# Shaping a nanobody against a cofactor biosynthesis protein

The surface this nanobody covers mixes strands, loops and helix, with greasy side chains alongside acidic ones. It belongs to a dinitrogenase iron-molybdenum cofactor biosynthesis protein from Euryarchaeota, possibly to just one domain of it. Every structure and binding outcome here is computed, and none is measured.

Target sequence: MRIGIPVMDKNGYESIIGQHFGRVPYFAIVDMEKKDISFIDNTSEHFGGMGKPPELLRSNDVEIMLCSALGPKAIQLFESYGIEIFVGASGTVRNTMEQWKNGNLREATDANACKEHRH

Starting nanobody: QVQLVESGGGLVQAGDSLTLSCAASGRTLRLYTVGWFRQHPGKEREFVASIVMFDGSTYYADSVKGRFTISRDDVKNMVYLQMNSLKPEDTAVYYCAAVRALNPNLPEEKYNYWGQGTQVTVSS

Here is the predicted structure of the unmutated complex.
Amino acid sequence: MRIGIPVMDKNGYESIIGQHFGRVPYFAIVDMEKKDISFIDNTSEHFGGMGKPPELLRSNDVEIMLCSALGPKAIQLFESYGIEIFVGASGTVRNTMEQWKNGNLREATDANACKEHRH
Amino acid sequence: QVQLVESGGGLVQAGDSLTLSCAASGRTLRLYTVGWFRQHPGKEREFVASIVMFDGSTYYADSVKGRFTISRDDVKNMVYLQMNSLKPEDTAVYYCAAVRALNPNLPEEKYNYWGQGTQVTVSS
């Protein structure tokens, strides 16, 4: 099982999460079986973000994305690729993984999508 | 969407062993933590043991350490509680519960899905 997290830098588990998946420079990839972290470049930020990142994540076998917020159209797009979304993440990759493991993030199939992300 | 059904309870003698089963349906428990709780007559429900289905991490209440073992079968979507060296004070209704989390040390209030309970009675 592989988890994707939009990040602003490549600093292992101390990487800072980004606020918008389409505008971050990188995705952190956490492999739960191998217990390792890797990074991929988000080359799609120049194209408005939505049409490329779910495909990129899925080609890296990402099943789950953890992020701060995601709009309704983006939620539907990720779900169409078989990627579950959790929202409410903050801080570092480490903090985000702890929030998720403790059941403190919300699955984005409801009304908790961030309205402040109007992209 | 998870339904939990306990089985394996009954009347036993002090010193006996008993295995409880928790069968889950509706959803695989891969990303869940499953716990056993018990309620003694006239008392509040208390934690017994838990297991993280993904990695097999466990946590035990001090009162059952070394006597009880929690285990899982991922293929059958089952959790078991092996209870050895049973004592009259183990007499309780035993509940299986689940939460979508990967932490065996969560408080009872975090658990969202509950079974109906199975009675265990240990006679002297």

Numbering runs sequentially along each chain, without an antibody scheme. All mutations are in the binder. Each design is built on the running best and compared with it, beginning with the starting nanobody.

## R30S/A101G

What happens with R30S in CDR1 and A101G in CDR3?

The pair is predicted to diminish binding sharply. Binder R30 lay against target M1 and formed salt bridges with target E33 and E63, while binder A101 touched target N102. The mutant cannot be placed reliably, so its contacts are unknown. Losing the charge and loosening CDR3 with glycine could both contribute.

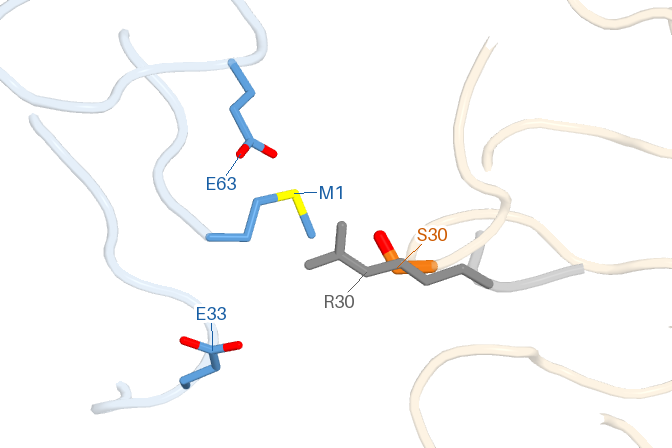
R30S beside target M1, E33 and E63, with the old side chain gray, the new one orange and target residues blue. Each close-up shows one of several predicted models, with close polar atoms joined by dashes; the text goes by what most predictions agree on, which may be fewer bonds.

## T28S/R100I/N112D

How does T28S in CDR1 fare with R100I and N112D in CDR3?

This design ranks better and becomes the running best. Binder R100 formed salt bridges with target E84 and E107 and touched F86. Isoleucine gives up those bridges but lies against target F86 and W100, suggesting that the spot suits a hydrophobic side chain.

Binder S28 now grazes target E84, and binder D112, like the asparagine, makes no lasting contact. Elsewhere, binder R27 gains a salt bridge to target E79, and binder Q1 a backbone hydrogen bond to target E107. The mutations share the credit.

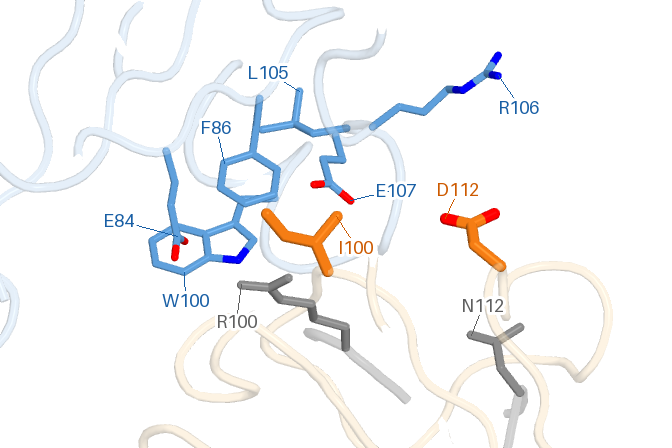
R100I and N112D, with target E84, F86, W100, R106 and E107.

## R30S/I100R

What follows from combining R30S with a return to arginine, I100R?

It is a far poorer predicted binder. Serine loses binder R30's contact with target M1 and its salt bridge to E63. Binder R100 recovers its bridges to target E84 and E107 but leaves W100, and the contacts just gained by binder Q1 and R27 vanish. The restored bridges apparently cannot cover these losses.

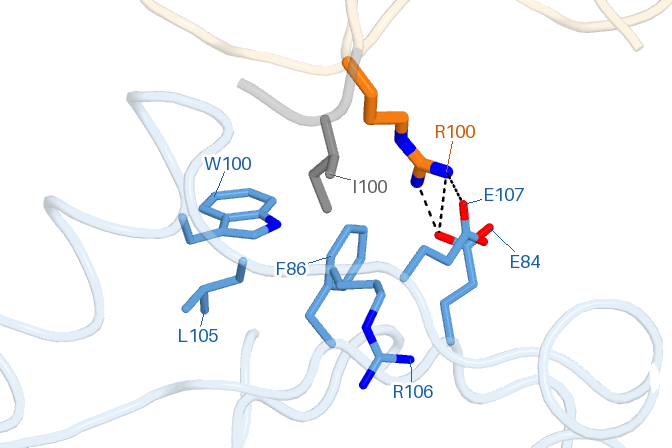
I100R among target E84, F86, W100 and E107.

## Y32F/A101Y/L102Y

What is the effect of Y32F in CDR1 with A101Y and L102Y in CDR3?

Together they are predicted to destabilize the complex greatly. Binder position 32 loses its faint contact with target F86 and E107. Binder Y101 reaches target F86, W100 and G103, and hydrogen-bonds to the L105 backbone. Binder Y102 adds target M32 but loses leucine's backbone hydrogen bond with target K101.

The nanobody shifts, breaking the bridge from binder R27 to target E79. The larger rings may gain their contacts at the expense of the overall fit.

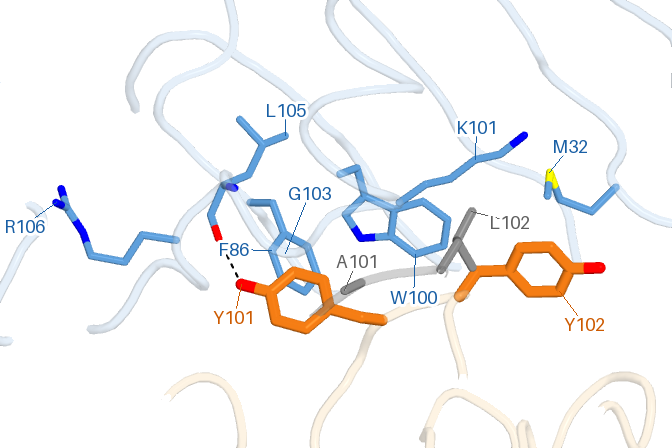
A101Y and L102Y near target M32, F86, W100, K101 and L105.

## L31T/F54M

How do L31T in CDR1 and F54M in CDR2 compare with the running best?

They are predicted to boost binding, and both carry forward. Binder T31 retains leucine's contacts with target M1, I64, F86 and W100, including a backbone hydrogen bond to W100. Binder M54 keeps target M1 and M32 and adds W100, while binder I100 gains target R106 and E107. A smaller residue and a more flexible one may let the loops settle closer.

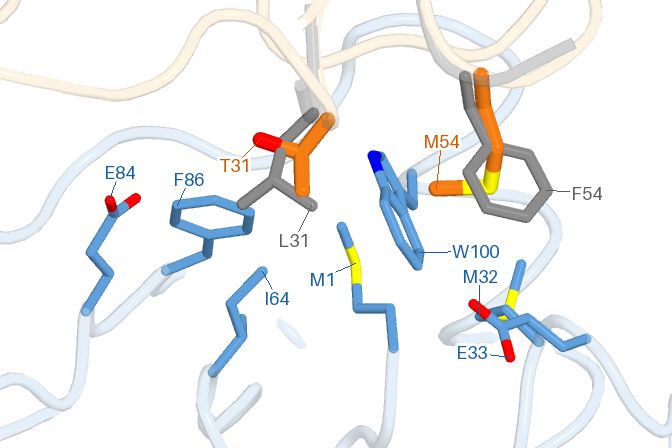
L31T and F54M beside target M1, M32, I64, F86 and W100.

## Y32N/L106Q

What do Y32N in CDR1 and L106Q in CDR3 do?

The design ranks far worse. Binder Y32 hydrogen-bonded to target E107, and binder L106 rested against target N102. The mutant's placement is too uncertain to read contacts from. Asparagine may be too short to replace tyrosine, and glutamine is more polar than leucine, but neither effect is isolated.

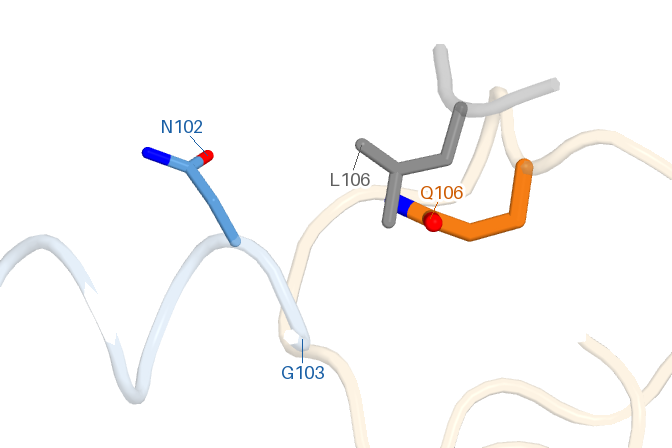
L106Q next to target N102 and G103.

## S28T/R30P/V99I

Where does S28T/R30P in CDR1, joined by V99I in CDR3, rank?

Predicted binding falls steeply. Binder T28 loses serine's light touch on target E84, and binder P30 loses arginine's contact with target M1. Binder I99 only skims target G103, as valine did. Binder T31 also leaves target I64 and F86, so proline may be disturbing the neighboring backbone.

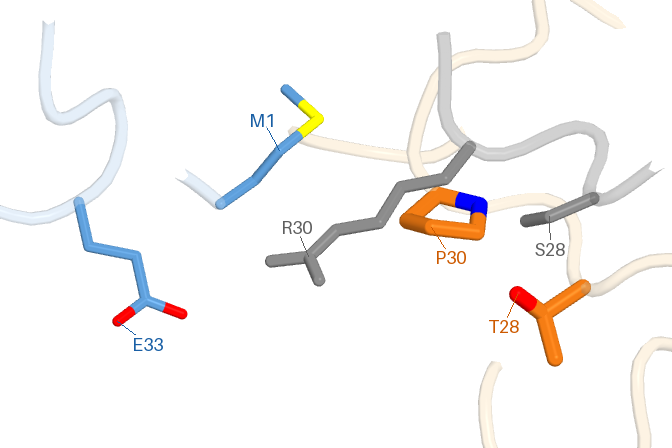
R30P and S28T, with target M1 and E33.

## T31L/L102F

What comes of restoring leucine with T31L while adding L102F?

The result is a much poorer predicted binder. Both residues keep their partners: target M1, I64, F86 and W100 for binder position 31, and target W100 and K101 for binder position 102. Their backbone hydrogen bonds survive too. Binder I100 loses target R106 and E107, but the contacts do little to explain so large a drop.

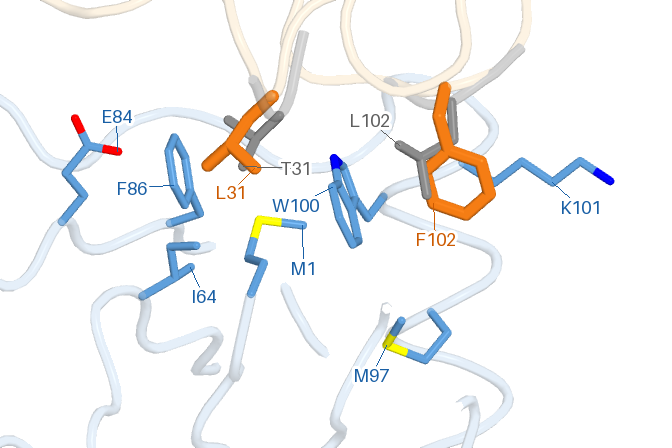
T31L and L102F among target M1, I64, F86, W100 and K101.

## R30P/T31I/Y32I

How does CDR1 respond to R30P/T31I/Y32I?

This design ranks worse. Binder P30 only brushes target M1. Binder I31 keeps threonine's nonpolar contacts but lacks its backbone hydrogen bond to target W100, and binder I32 cannot make tyrosine's bond to target E107. Binder M54 and I100 also leave target W100. A new hydrogen bond from binder S28 to target E84 seems too little to compensate.

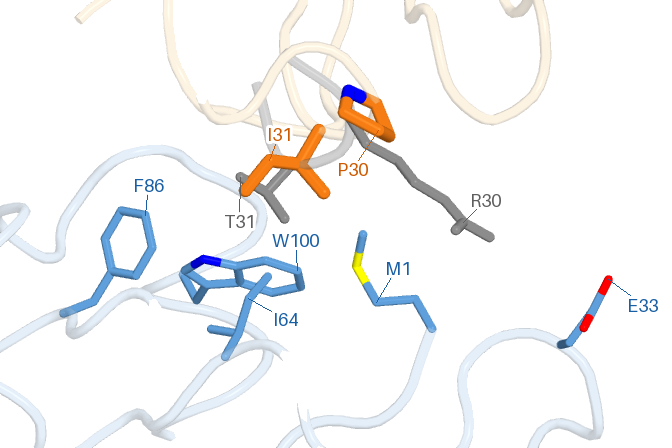
T31I and R30P near target M1, I64, F86 and W100.

## Y32F/L102I

What happens when Y32F is paired with L102I?

These mutations are predicted to destabilize the complex markedly. Without its hydroxyl, binder position 32 loses the hydrogen bond to target E107. Binder I102 holds on to target K101 but no longer meets W100. Binder R27 also loses target E79 and E107, so even conservative swaps appear able to loosen a wider network.

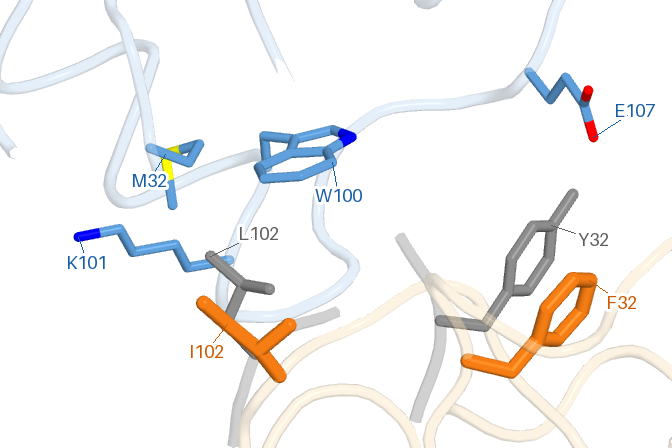
L102I and Y32F with target M32, W100, K101 and E107.

## M54F/I100V

How does a return to phenylalanine, M54F, fare alongside I100V?

The pair makes a better predicted binder and becomes the running best. Binder F54 keeps target M1 and M32, trading W100 for E33. Binder V100 retains only target F86, giving up W100, R106 and E107.

The gains lie mostly in CDR1: binder R30 adds target I64 and a salt bridge to E84, and binder Y32 meets target F86. Valine may leave that loop more room, though its effect cannot be separated from phenylalanine's.

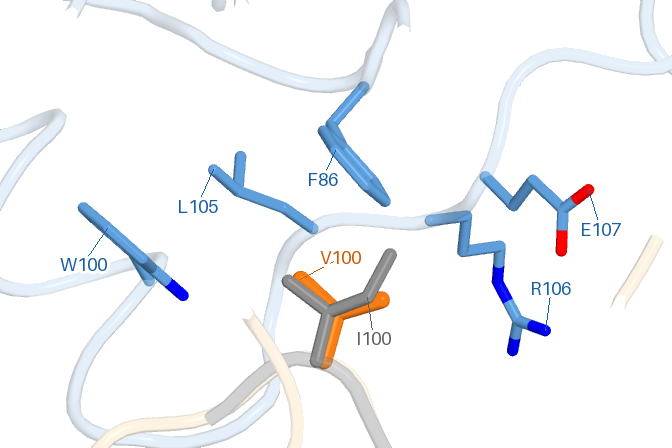
I100V beside target F86, W100, R106 and E107.

## S28R/L102T/D112S

What is the outcome of S28R in CDR1 with L102T and D112S in CDR3?

It ranks about the same, and the running best stands. Binder R28 turns a faint contact with target E84 into a backbone hydrogen bond. Binder T102 stays against target W100 but loses K101, and binder S112 drops aspartate's salt bridge to target R106. Gains and losses may cancel, and neither lost contact appears indispensable.

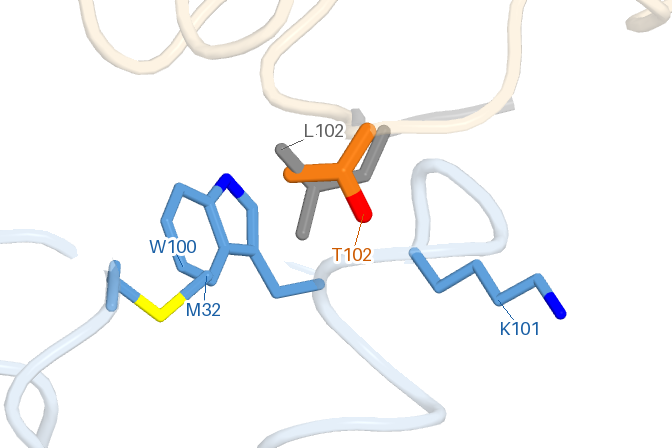
L102T near target M32, W100 and K101.

## V100K/A101S

What does V100K/A101S do in CDR3?

It is predicted to diminish binding substantially. Binder K100 keeps valine's contact with target F86 and adds salt bridges to E84 and E107. Binder S101 hydrogen-bonds to the target K101 backbone, which alanine could not do with its side chain.

However, binder Q1 loses target E107 and binder R27 loses target E79, as happened with arginine at binder position 100. A positive charge here may compete with neighboring binder residues for the acidic patch.

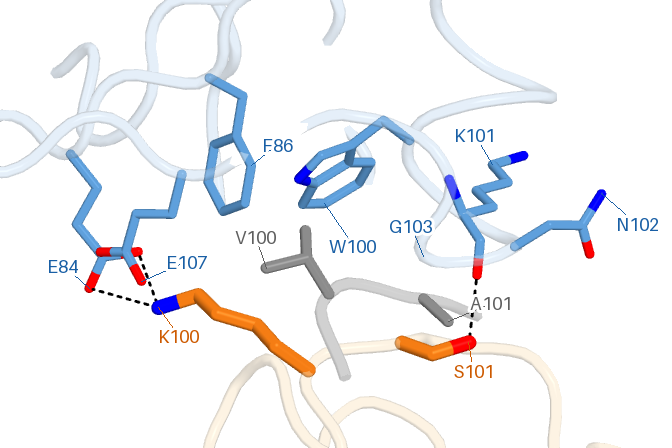
V100K and A101S among target E84, F86, W100, K101 and E107.

## S28T/R30S/P107K

How does S28T/R30S perform with P107K in CDR3?

The design ranks much worse. Binder S30 forfeits arginine's contacts with target M1 and I64 and its salt bridges to E63 and E84. Binder T28 no longer grazes target E84, and binder position 107 stays off the target with either residue. Losing R30 is the likeliest cause, since every design that replaces it ranks lower, although it is never changed alone.

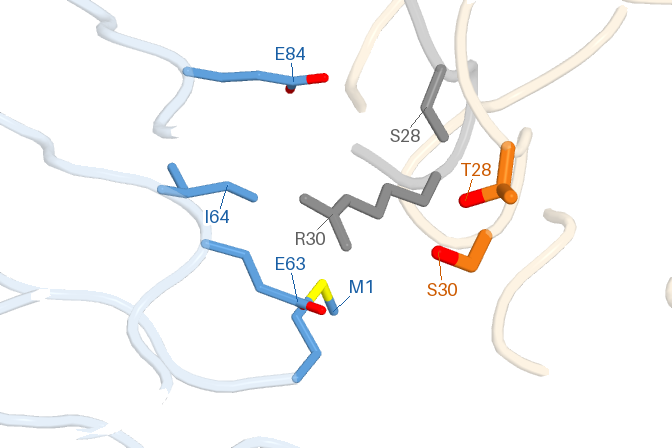
R30S and S28T with target M1, E63, I64 and E84.

## L102D/K110T

What follows from L102D/K110T in CDR3?

A large loss of binding is predicted. Binder L102 lay against target W100 and K101, and binder K110 hydrogen-bonded to target N104. No dependable binding geometry emerges for the mutant. Placing a charge against tryptophan is plausibly costly, and threonine is probably too short to reach target N104.

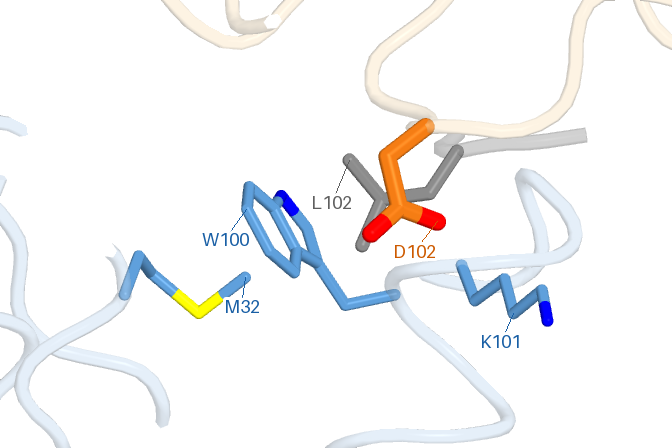
L102D beside target M32, W100 and K101.

## What this target wants

The overall best is the design produced by M54F/I100V. It differs from the start by T28S/L31T/R100V/N112D and ranks far better, with a confidently predicted interface.

Final nanobody: QVQLVESGGGLVQAGDSLTLSCAASGRSLRTYTVGWFRQHPGKEREFVASIVMFDGSTYYADSVKGRFTISRDDVKNMVYLQMNSLKPEDTAVYYCAAVVALNPNLPEEKYDYWGQGTQVTVSS

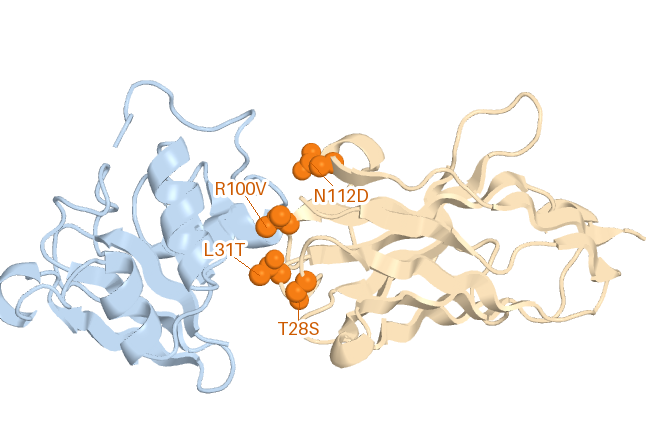
The final complex, with the target pale blue, the binder pale orange and side chains that differ from the start as orange spheres.

The predictions favor compact side chains over the target's hydrophobic center of I64, F86 and W100. Threonine suits binder position 31, and valine or isoleucine suits position 100. Binder F54 covers target M1 and M32, a job methionine can also do. Binder L102 rests against target W100 and K101, and among its replacements only threonine appears in a design that holds its rank.

Around that center, they favor long side chains that reach the target's acids: binder R27 for E79 and E107, R30 for E63 and E84, and Y32, with its hydroxyl, for E107. Binder L106, K110 and D112 add contacts with target N102, N104 and R106, respectively.

The predictions argue against replacing binder R30 or Y32, putting a positive charge at position 100, moving away from alanine at 101, or placing an aromatic or acidic residue at 102. Because the mutations came in groups, these are patterns across designs, and no single substitution's effect is established.